Mutating a nanobody against a bacterial dehydratase

The target is a bacterial dehydratase with the sequence: MPGPGKTFDELSLGQVFLGGPRHVSRADIATFATVSGDHTALHCDDAYAATTPFRGVVAHGVLNLAVATGLAYDTGAFEGTVLAVRSMDVRFDRPVRPGDELRLRLKVLELDQRPKPDRGRVAFDVQLKNQEGRVVLSGRWSLLIRRQSG

The starting nanobody is: QVQLVESGGGSVQAGGSLRLSCAASGSISSFKWMAWFRQAPGKGREGVAVILEDPFSYDAVKGRFTISQDNAKNTLYLQMNSLKPEDTAMYYCAAQDEFSFFFGDDFSAEVAYWGQGTQVTVSS

Predicted starting complex, target first:
């Protein structure tokens, strides 16, 4: 049984999916440092980070990407229908601080013109915005998405 | 093809003030950050102040120098007050259109675009 997500045949150019909000906490940053092994002082050392132009610890860029993928899952658009993530192009546009609230927008940019019987490639424009409406992460995600059976 | 052109340098007595300007050929709002660096004779280039969202001044000039920008005029400023002879240096405008995580005492490697510099000379 296919999941409740969108199949390739149910997607249209320009279609938008919205995810969020999701708060990023100091505890999230500490947990991600442990999971990733990335203990860079800017993310983990309050005394050091306070002396930088950031004036405090900021989230790892990759944590923000991980949050974006979780927000994508929460849209419901991909449950049971994503076969693979082909690639992700990611730009880290602004720092994310403890307490920031993030929201995701995905927009269908491209649909495979000659999909296989069981799947099609889809490219999404990705924007992750903070509570002030500013883009903190942007990119382009390429996915393989299940098609409807005949 | 961003061009940065500094002006406002000159000679001033200790305790005086100067305001440096940096005119950009493109929109400065597209940069992720802008900064002022300086290089005294026989010394390495050092960061003086940087602006990401908010201005930040490094310890040697904290409380005396303030970085600011005017997006409408496409201009970055450095207000220099209470000048000391040790502030004598060539001052450089700097910009980056990519996000940077490293802003130690010497972050010149993070700079994408440099101005040609303007001389500030402070006499005792």
């Amino acid at each position: 049984m296919p999941g409740p997500g969108k199949t390739f045949d149910e997607l249209s150019l320009g279609q938008v999916f919205l995810g969020g909000p999701r708060h990023v906490s100091r505890a999230d940053i500490a947990t991600f440092a442990t999971v990733s092994g990335d203990h860079t002082a800017l993310h983990c050392d309050d005394a050091y980070a306070a002396t930088t132009p950031f004036r405090g610890v900021v989230a790892h860029g990759v944590l923000n990407l991980a949050v974006a993928t979780g927000l994508a899952y929460d849209t419901g658009a991909f449950e049971g229908t994503v076969l693979a993530v082909r690639s992700m192009d990611v730009r880290f546009d602004r720092p994310v601080r403890p307490g920031d609230e993030l929201r995701l927008r995905l927009k269908v940019l491209e649909l495979d013109q000659r999909p296989k019987p069981d799947r099609g490639r889809v490219a999404f424009d990705v924007q992750l915005k903070n509570q002030e409406g500013r883009v903190v992460l942007s990119g382009r995600w390429s996915l393989l998405i299940r098609r409807q059976s005949g | 093809q961003v061009q940065l052109v500094e002006s406002g340098g000159g000679s001033v007595q200790a305790g005086g003030s100067l305001r440096l300007s940096c005119a950009a050929s493109g929109s400065i709002s597209s940069f992720k950050w802008m900064a002022w660096f300086r290089q005294a004779p026989g010394k390495g280039r050092e960061g003086v102040a940087v602006i990401l969202e908010d201005p930040f001044s490094y310890d040697a000039v904290k409380g005396r120098f303030t970085i600011s920008q005017d997006n409408a005029k496409n201009t970055l400023y450095l207000q220099m007050n209470s000048l000391k002879p040790e502030d004598t240096a060539m001052y450089y405008c700097a910009a980056q259109d990519e996000f940077s995580f490293f802003f130690g005492d010497d972050f010149s490697a993070e700079v994408a675009y440099w101005g040609q510099g303007t001389q500030v000379t402070v006499s005792s």

The target site comprises a helix and loop stretch from Thr40 to Asn64 and a strand and loop from Arg91 to Arg97. Nanobody residues are numbered sequentially along the chain. All structures and outcomes here are computed predictions of the interface, not measurements. Each round mutates the best design so far and is judged against it.

Round 1 makes F101Y in CDR3 of the starting design, which has no reliable pose on the target. From what the model says, the mutation likely enhances binding, and it is kept. Tyr101 rests against the target's Leu42, Phe54 and Val58. The added hydroxyl may help seat the ring, although no hydrogen bond is evident here.

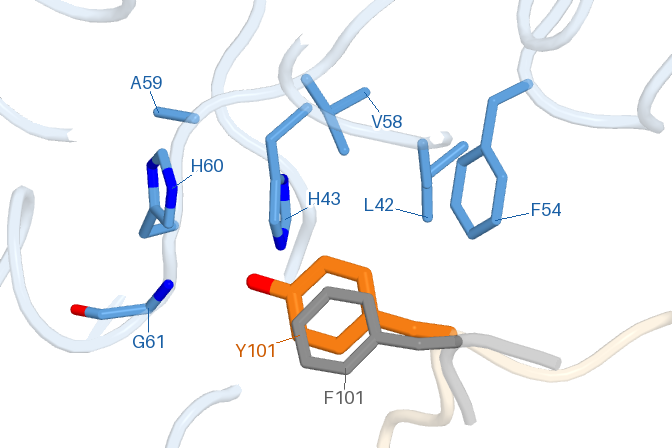
F101Y beside target Leu42, Phe54 and Val58, with the old side chain gray, the new one orange and the target blue. These views use one predicted model apiece and draw its polar contacts as dashes; the text counts only contacts that most of the models share.

Round 2 tries L52F+F56V+Y58S+F99K. The three CDR2 residues lie along the target's Thr51 to Phe54, while Phe99 contacts target Phe54 and Phe92 through Pro95. The set is predicted to reduce affinity sharply. No dependable pose remains, perhaps because several aromatic contacts go at once.

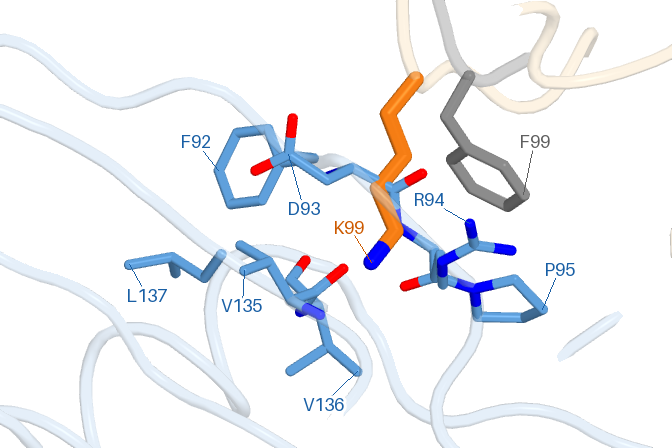
F99K, overlaid on the earlier pose, near target Phe92 through Pro95.

Round 3 tests P55A+F56P+Y58L+Y101W. Pro55 forms a backbone hydrogen bond with the target's Arg55, Phe56 covers target Thr51 to Pro53, Tyr58 grazes that proline, and Tyr101 sits as in round 1. The modeled combination appears to impair binding severely. Its placement is uncertain, and no single mutation can be blamed.

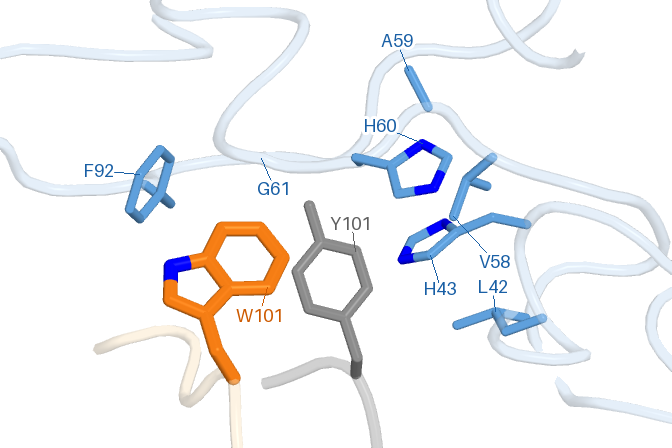
Y101W, overlaid on the earlier pose, near target Leu42, Val58 and Gly61.

Round 4 makes E53Q, where the nanobody's glutamate forms a salt bridge with the target's Arg97. The model indicates that this likely diminishes binding. The pose becomes unreliable. Glutamine is similar in size but neutral, so the negative charge probably matters.

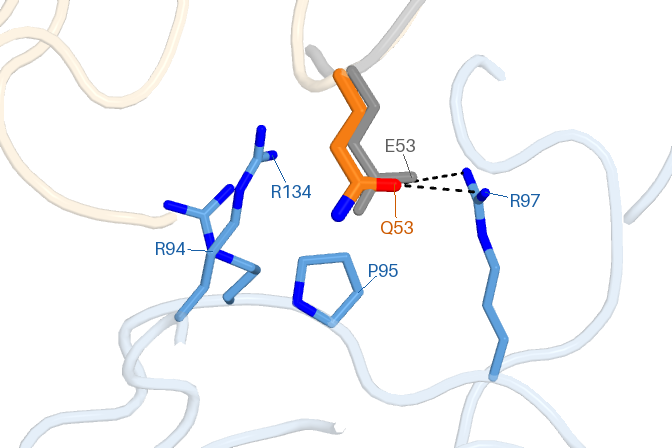
E53Q near target Arg94, Pro95 and Arg97.

Round 5 introduces F103V, replacing a ring that leans on the target's Pro53 and Phe54. The mutation is predicted to enhance affinity and is carried forward. Val103 meets target Leu42, Thr52 and Phe54, while the nanobody's Tyr58 settles onto Pro53 and its Tyr101 reaches Gly61. A smaller hydrophobic group may let the loop fit more closely.

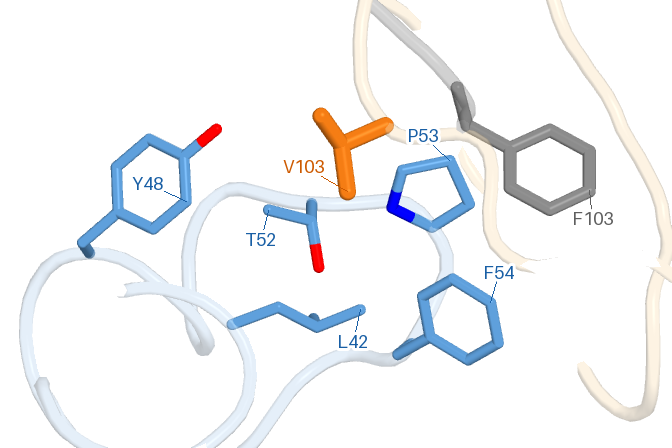
F103V among target Leu42, Thr52, Pro53 and Phe54.

Round 6 makes D97E at a nanobody position with no persistent target contact. In the model, it appears to enhance binding, and it joins the design. Glu97 also stays clear of the target, though the nanobody's Glu53 now touches target Pro95. Any benefit is presumably indirect.

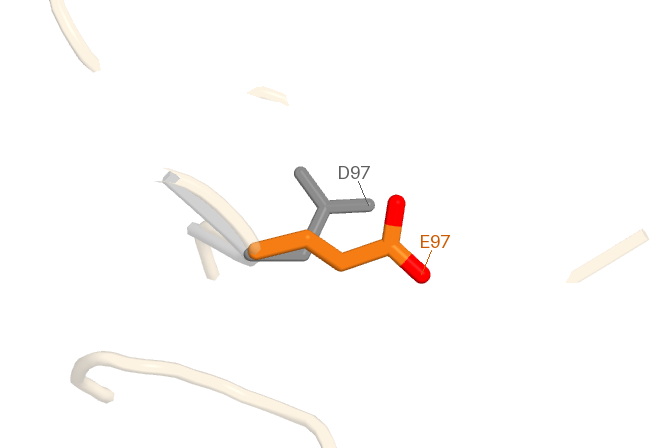
D97E, with no target residue close enough to show.

Round 7 combines L52V+F56I+Y101W+F102R. Leu52 contacts the target's Phe54, Phe56 covers Thr51 to Pro53, Tyr101 meets Leu42, Phe54, Val58 and Gly61, and Phe102 brushes Pro53 and Phe54. By the model's account, binding likely diminishes greatly. No clear pose emerges, possibly because so much nonpolar packing changes together.

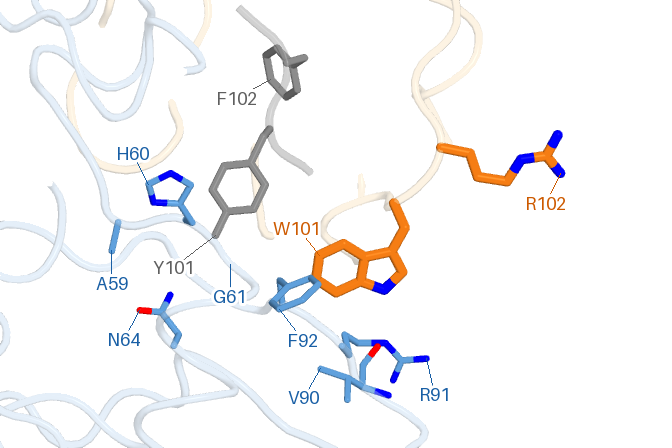
Y101W+F102R, overlaid on the earlier pose, near target Ala59, Gly61, Asn64 and Phe92.

Round 8 applies Y101F to the tyrosine lying against the target's Leu42, Phe54, Val58 and Gly61. Compared with the best design so far, this is predicted to reduce affinity greatly. Phe101 only skims the first three, and the nanobody's Asp54 loses contact with target Arg55. As in round 1, the hydroxyl seems to hold the ring in place.

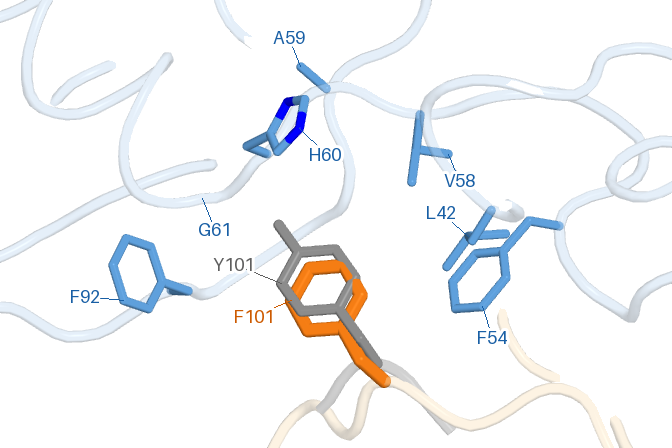
Y101F beside target Leu42, Phe54, Val58 and Gly61.

Round 9 makes F99V, changing the ring that spans the target's Phe54 and Phe92 through Pro95. The modeled mutation appears to impair binding badly. The nanobody no longer docks reliably. Valine is probably too short to bridge these two parts of the site.

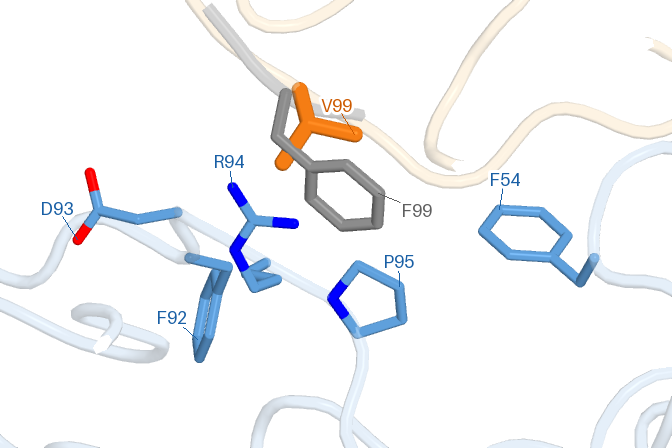
F99V near target Phe54 and Phe92 through Pro95.

Round 10 tests V50Y+F99Y+Y101M+V103N. Val50 touches the target's Pro53, Val103 touches Leu42, Thr52 and Phe54, and Phe99 and Tyr101 sit as just described. The model suggests that binding likely falls steeply. The pose is unresolved. Losing the ring and hydroxyl at 101 may contribute, but the effects cannot be separated.

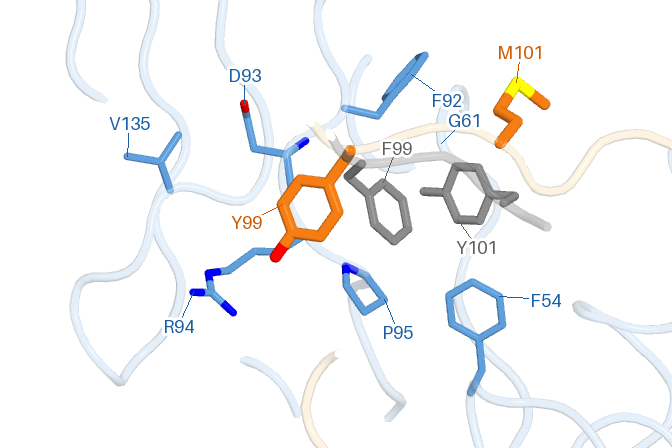
F99Y+Y101M, overlaid on the earlier pose, near target Phe54, Gly61 and Phe92.

Round 11 tries L52Y, where the nanobody's leucine rests on the target's Phe54. This is predicted to reduce affinity. Tyr52 contacts target Pro95 instead, while the nanobody's Glu53 loses Pro95 and its Tyr101 loses Phe54. The larger ring seems to displace its neighbors.

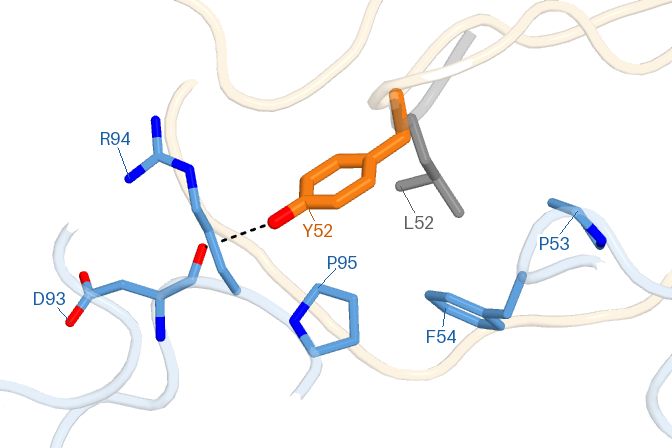
L52Y between target Phe54 and Pro95.

Round 12 makes K32E in CDR1. The lysine touches the target's Asp93 and lies near Arg94, another positive residue. As modeled, the charge reversal appears to impair binding severely. No trustworthy pose is found. Repulsion from Asp93 may outweigh any attraction to Arg94.

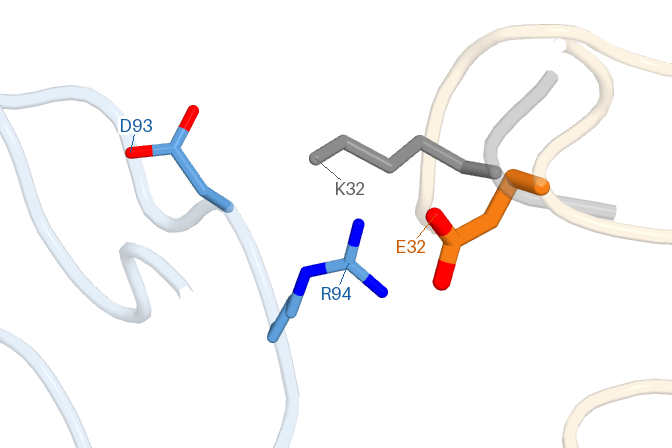
K32E beside target Asp93 and Arg94.

Round 13 introduces E98L, replacing a glutamate that forms a salt bridge with the target's Arg91. From what the model says, it likely has little effect on binding, and Glu98 stays. Leu98 only grazes Arg91, and the nanobody's Asp54 loses target Arg55. This salt bridge may contribute little, as is common for ion pairs exposed to water.

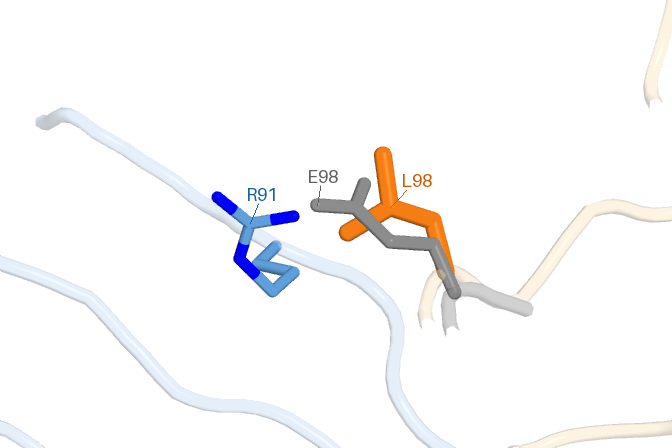
E98L beside target Arg91.

Round 14 combines V50L+P55M+F56V+F99W. Val50 and Phe56 share the target's Pro53, Pro55 bonds through backbone to Arg55, and Phe99 spans Phe54 and Phe92 through Pro95. The set is predicted to lower affinity drastically. With no reliable pose, the contacts cannot show which mutation is responsible.

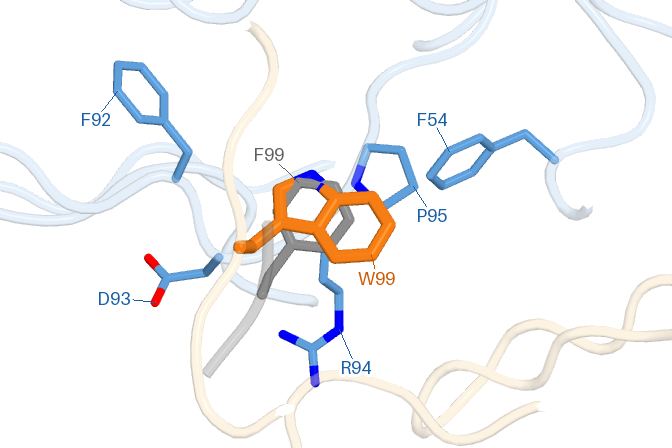
F99W near target Phe54 and Phe92 through Pro95.

Round 15 applies Y101L to the tyrosine contacting the target's Leu42, Phe54, Val58 and Gly61. In the model, it appears to impair binding greatly. Leu101 makes only glancing contact with Leu42 and Phe54. Hydrophobicity alone seems insufficient without tyrosine's reach and polar tip.

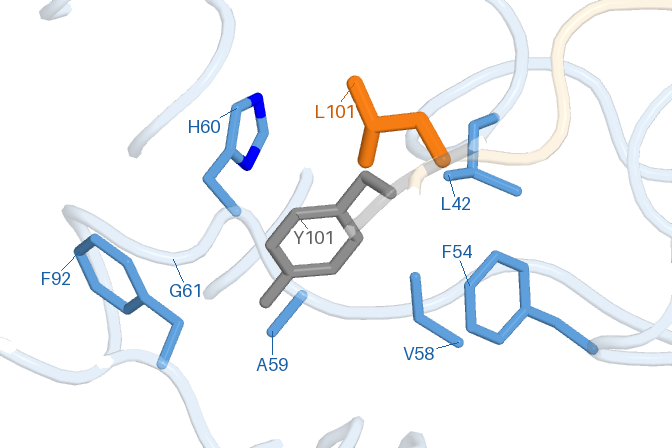
Y101L near target Leu42, Phe54 and Val58.

Round 16 tests D54E+S57T+F102I+D105G. Asp54 lies against the target's Arg55, Phe102 brushes Pro53 and Phe54, and Ser57 and Asp105 have no lasting contacts. The model indicates that the set likely enhances binding, and all four are kept. Glu54 retains Arg55, Thr57 stays clear, Ile102 grazes target Leu42 and Phe54, and Gly105 forms a backbone hydrogen bond with target Tyr48. The nanobody's Tyr101 trades Leu42 and Phe54 for His43 and a hydrogen bond to Asn64, while its Val103 trades Thr52 for Thr40. Glycine's flexibility may let CDR3 resettle, but no mutation can be credited alone.

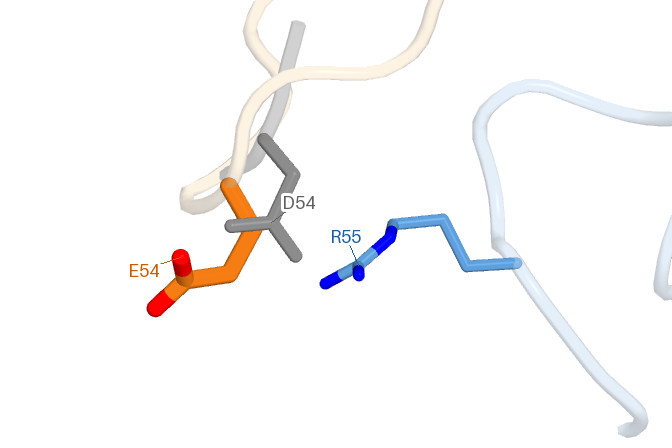
D54E beside target Arg55.

The best design overall carries D54E+S57T+D97E+F101Y+F102I+F103V+D105G. It has a confidently modeled interface and is predicted to bind far better than the start. Its sequence is: QVQLVESGGGSVQAGGSLRLSCAASGSISSFKWMAWFRQAPGKGREGVAVILEEPFTYDAVKGRFTISQDNAKNTLYLQMNSLKPEDTAMYYCAAQEEFSYIVGGDFSAEVAYWGQGTQVTVSS

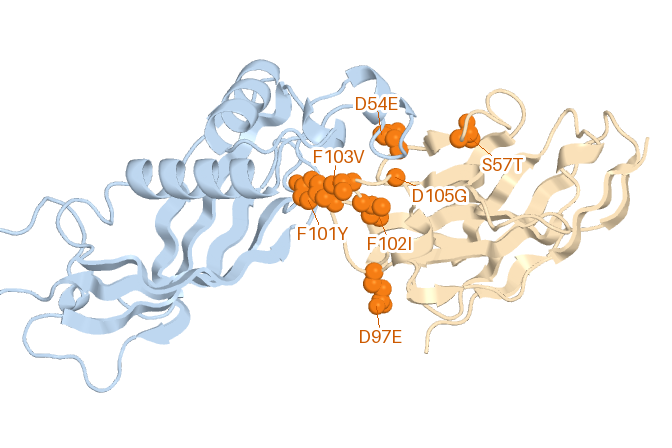
The final complex, with the target pale blue, the nanobody pale orange and the side chains changed from the start as orange spheres.

The predictions favor a binder anchored by two CDR3 rings. Phe99 spans the target's Phe54 and Phe92 through Pro95. Tyr101 contacts target His43, Val58, Gly61 and Phe92, with hydrogen bonds to Asn64 and the Ala59 backbone. Nearby, a compact hydrophobic residue suits position 103, and the backbone from 103 to 105 bonds with target Tyr48. The target's Pro53 and Phe54 form a nonpolar patch covered by the nanobody's Val50, Leu52, Phe56, Tyr58 and Phe107, though of these only Leu52 is tested alone.

Among charges, the predictions favor lysine at nanobody position 32 and glutamate at 53, which pairs with target Arg94 in the final model, while the charge at 98 seems dispensable. They argue against shrinking Phe99, replacing Tyr101, putting tyrosine at 52, neutralizing Glu53 or reversing the charge of Lys32.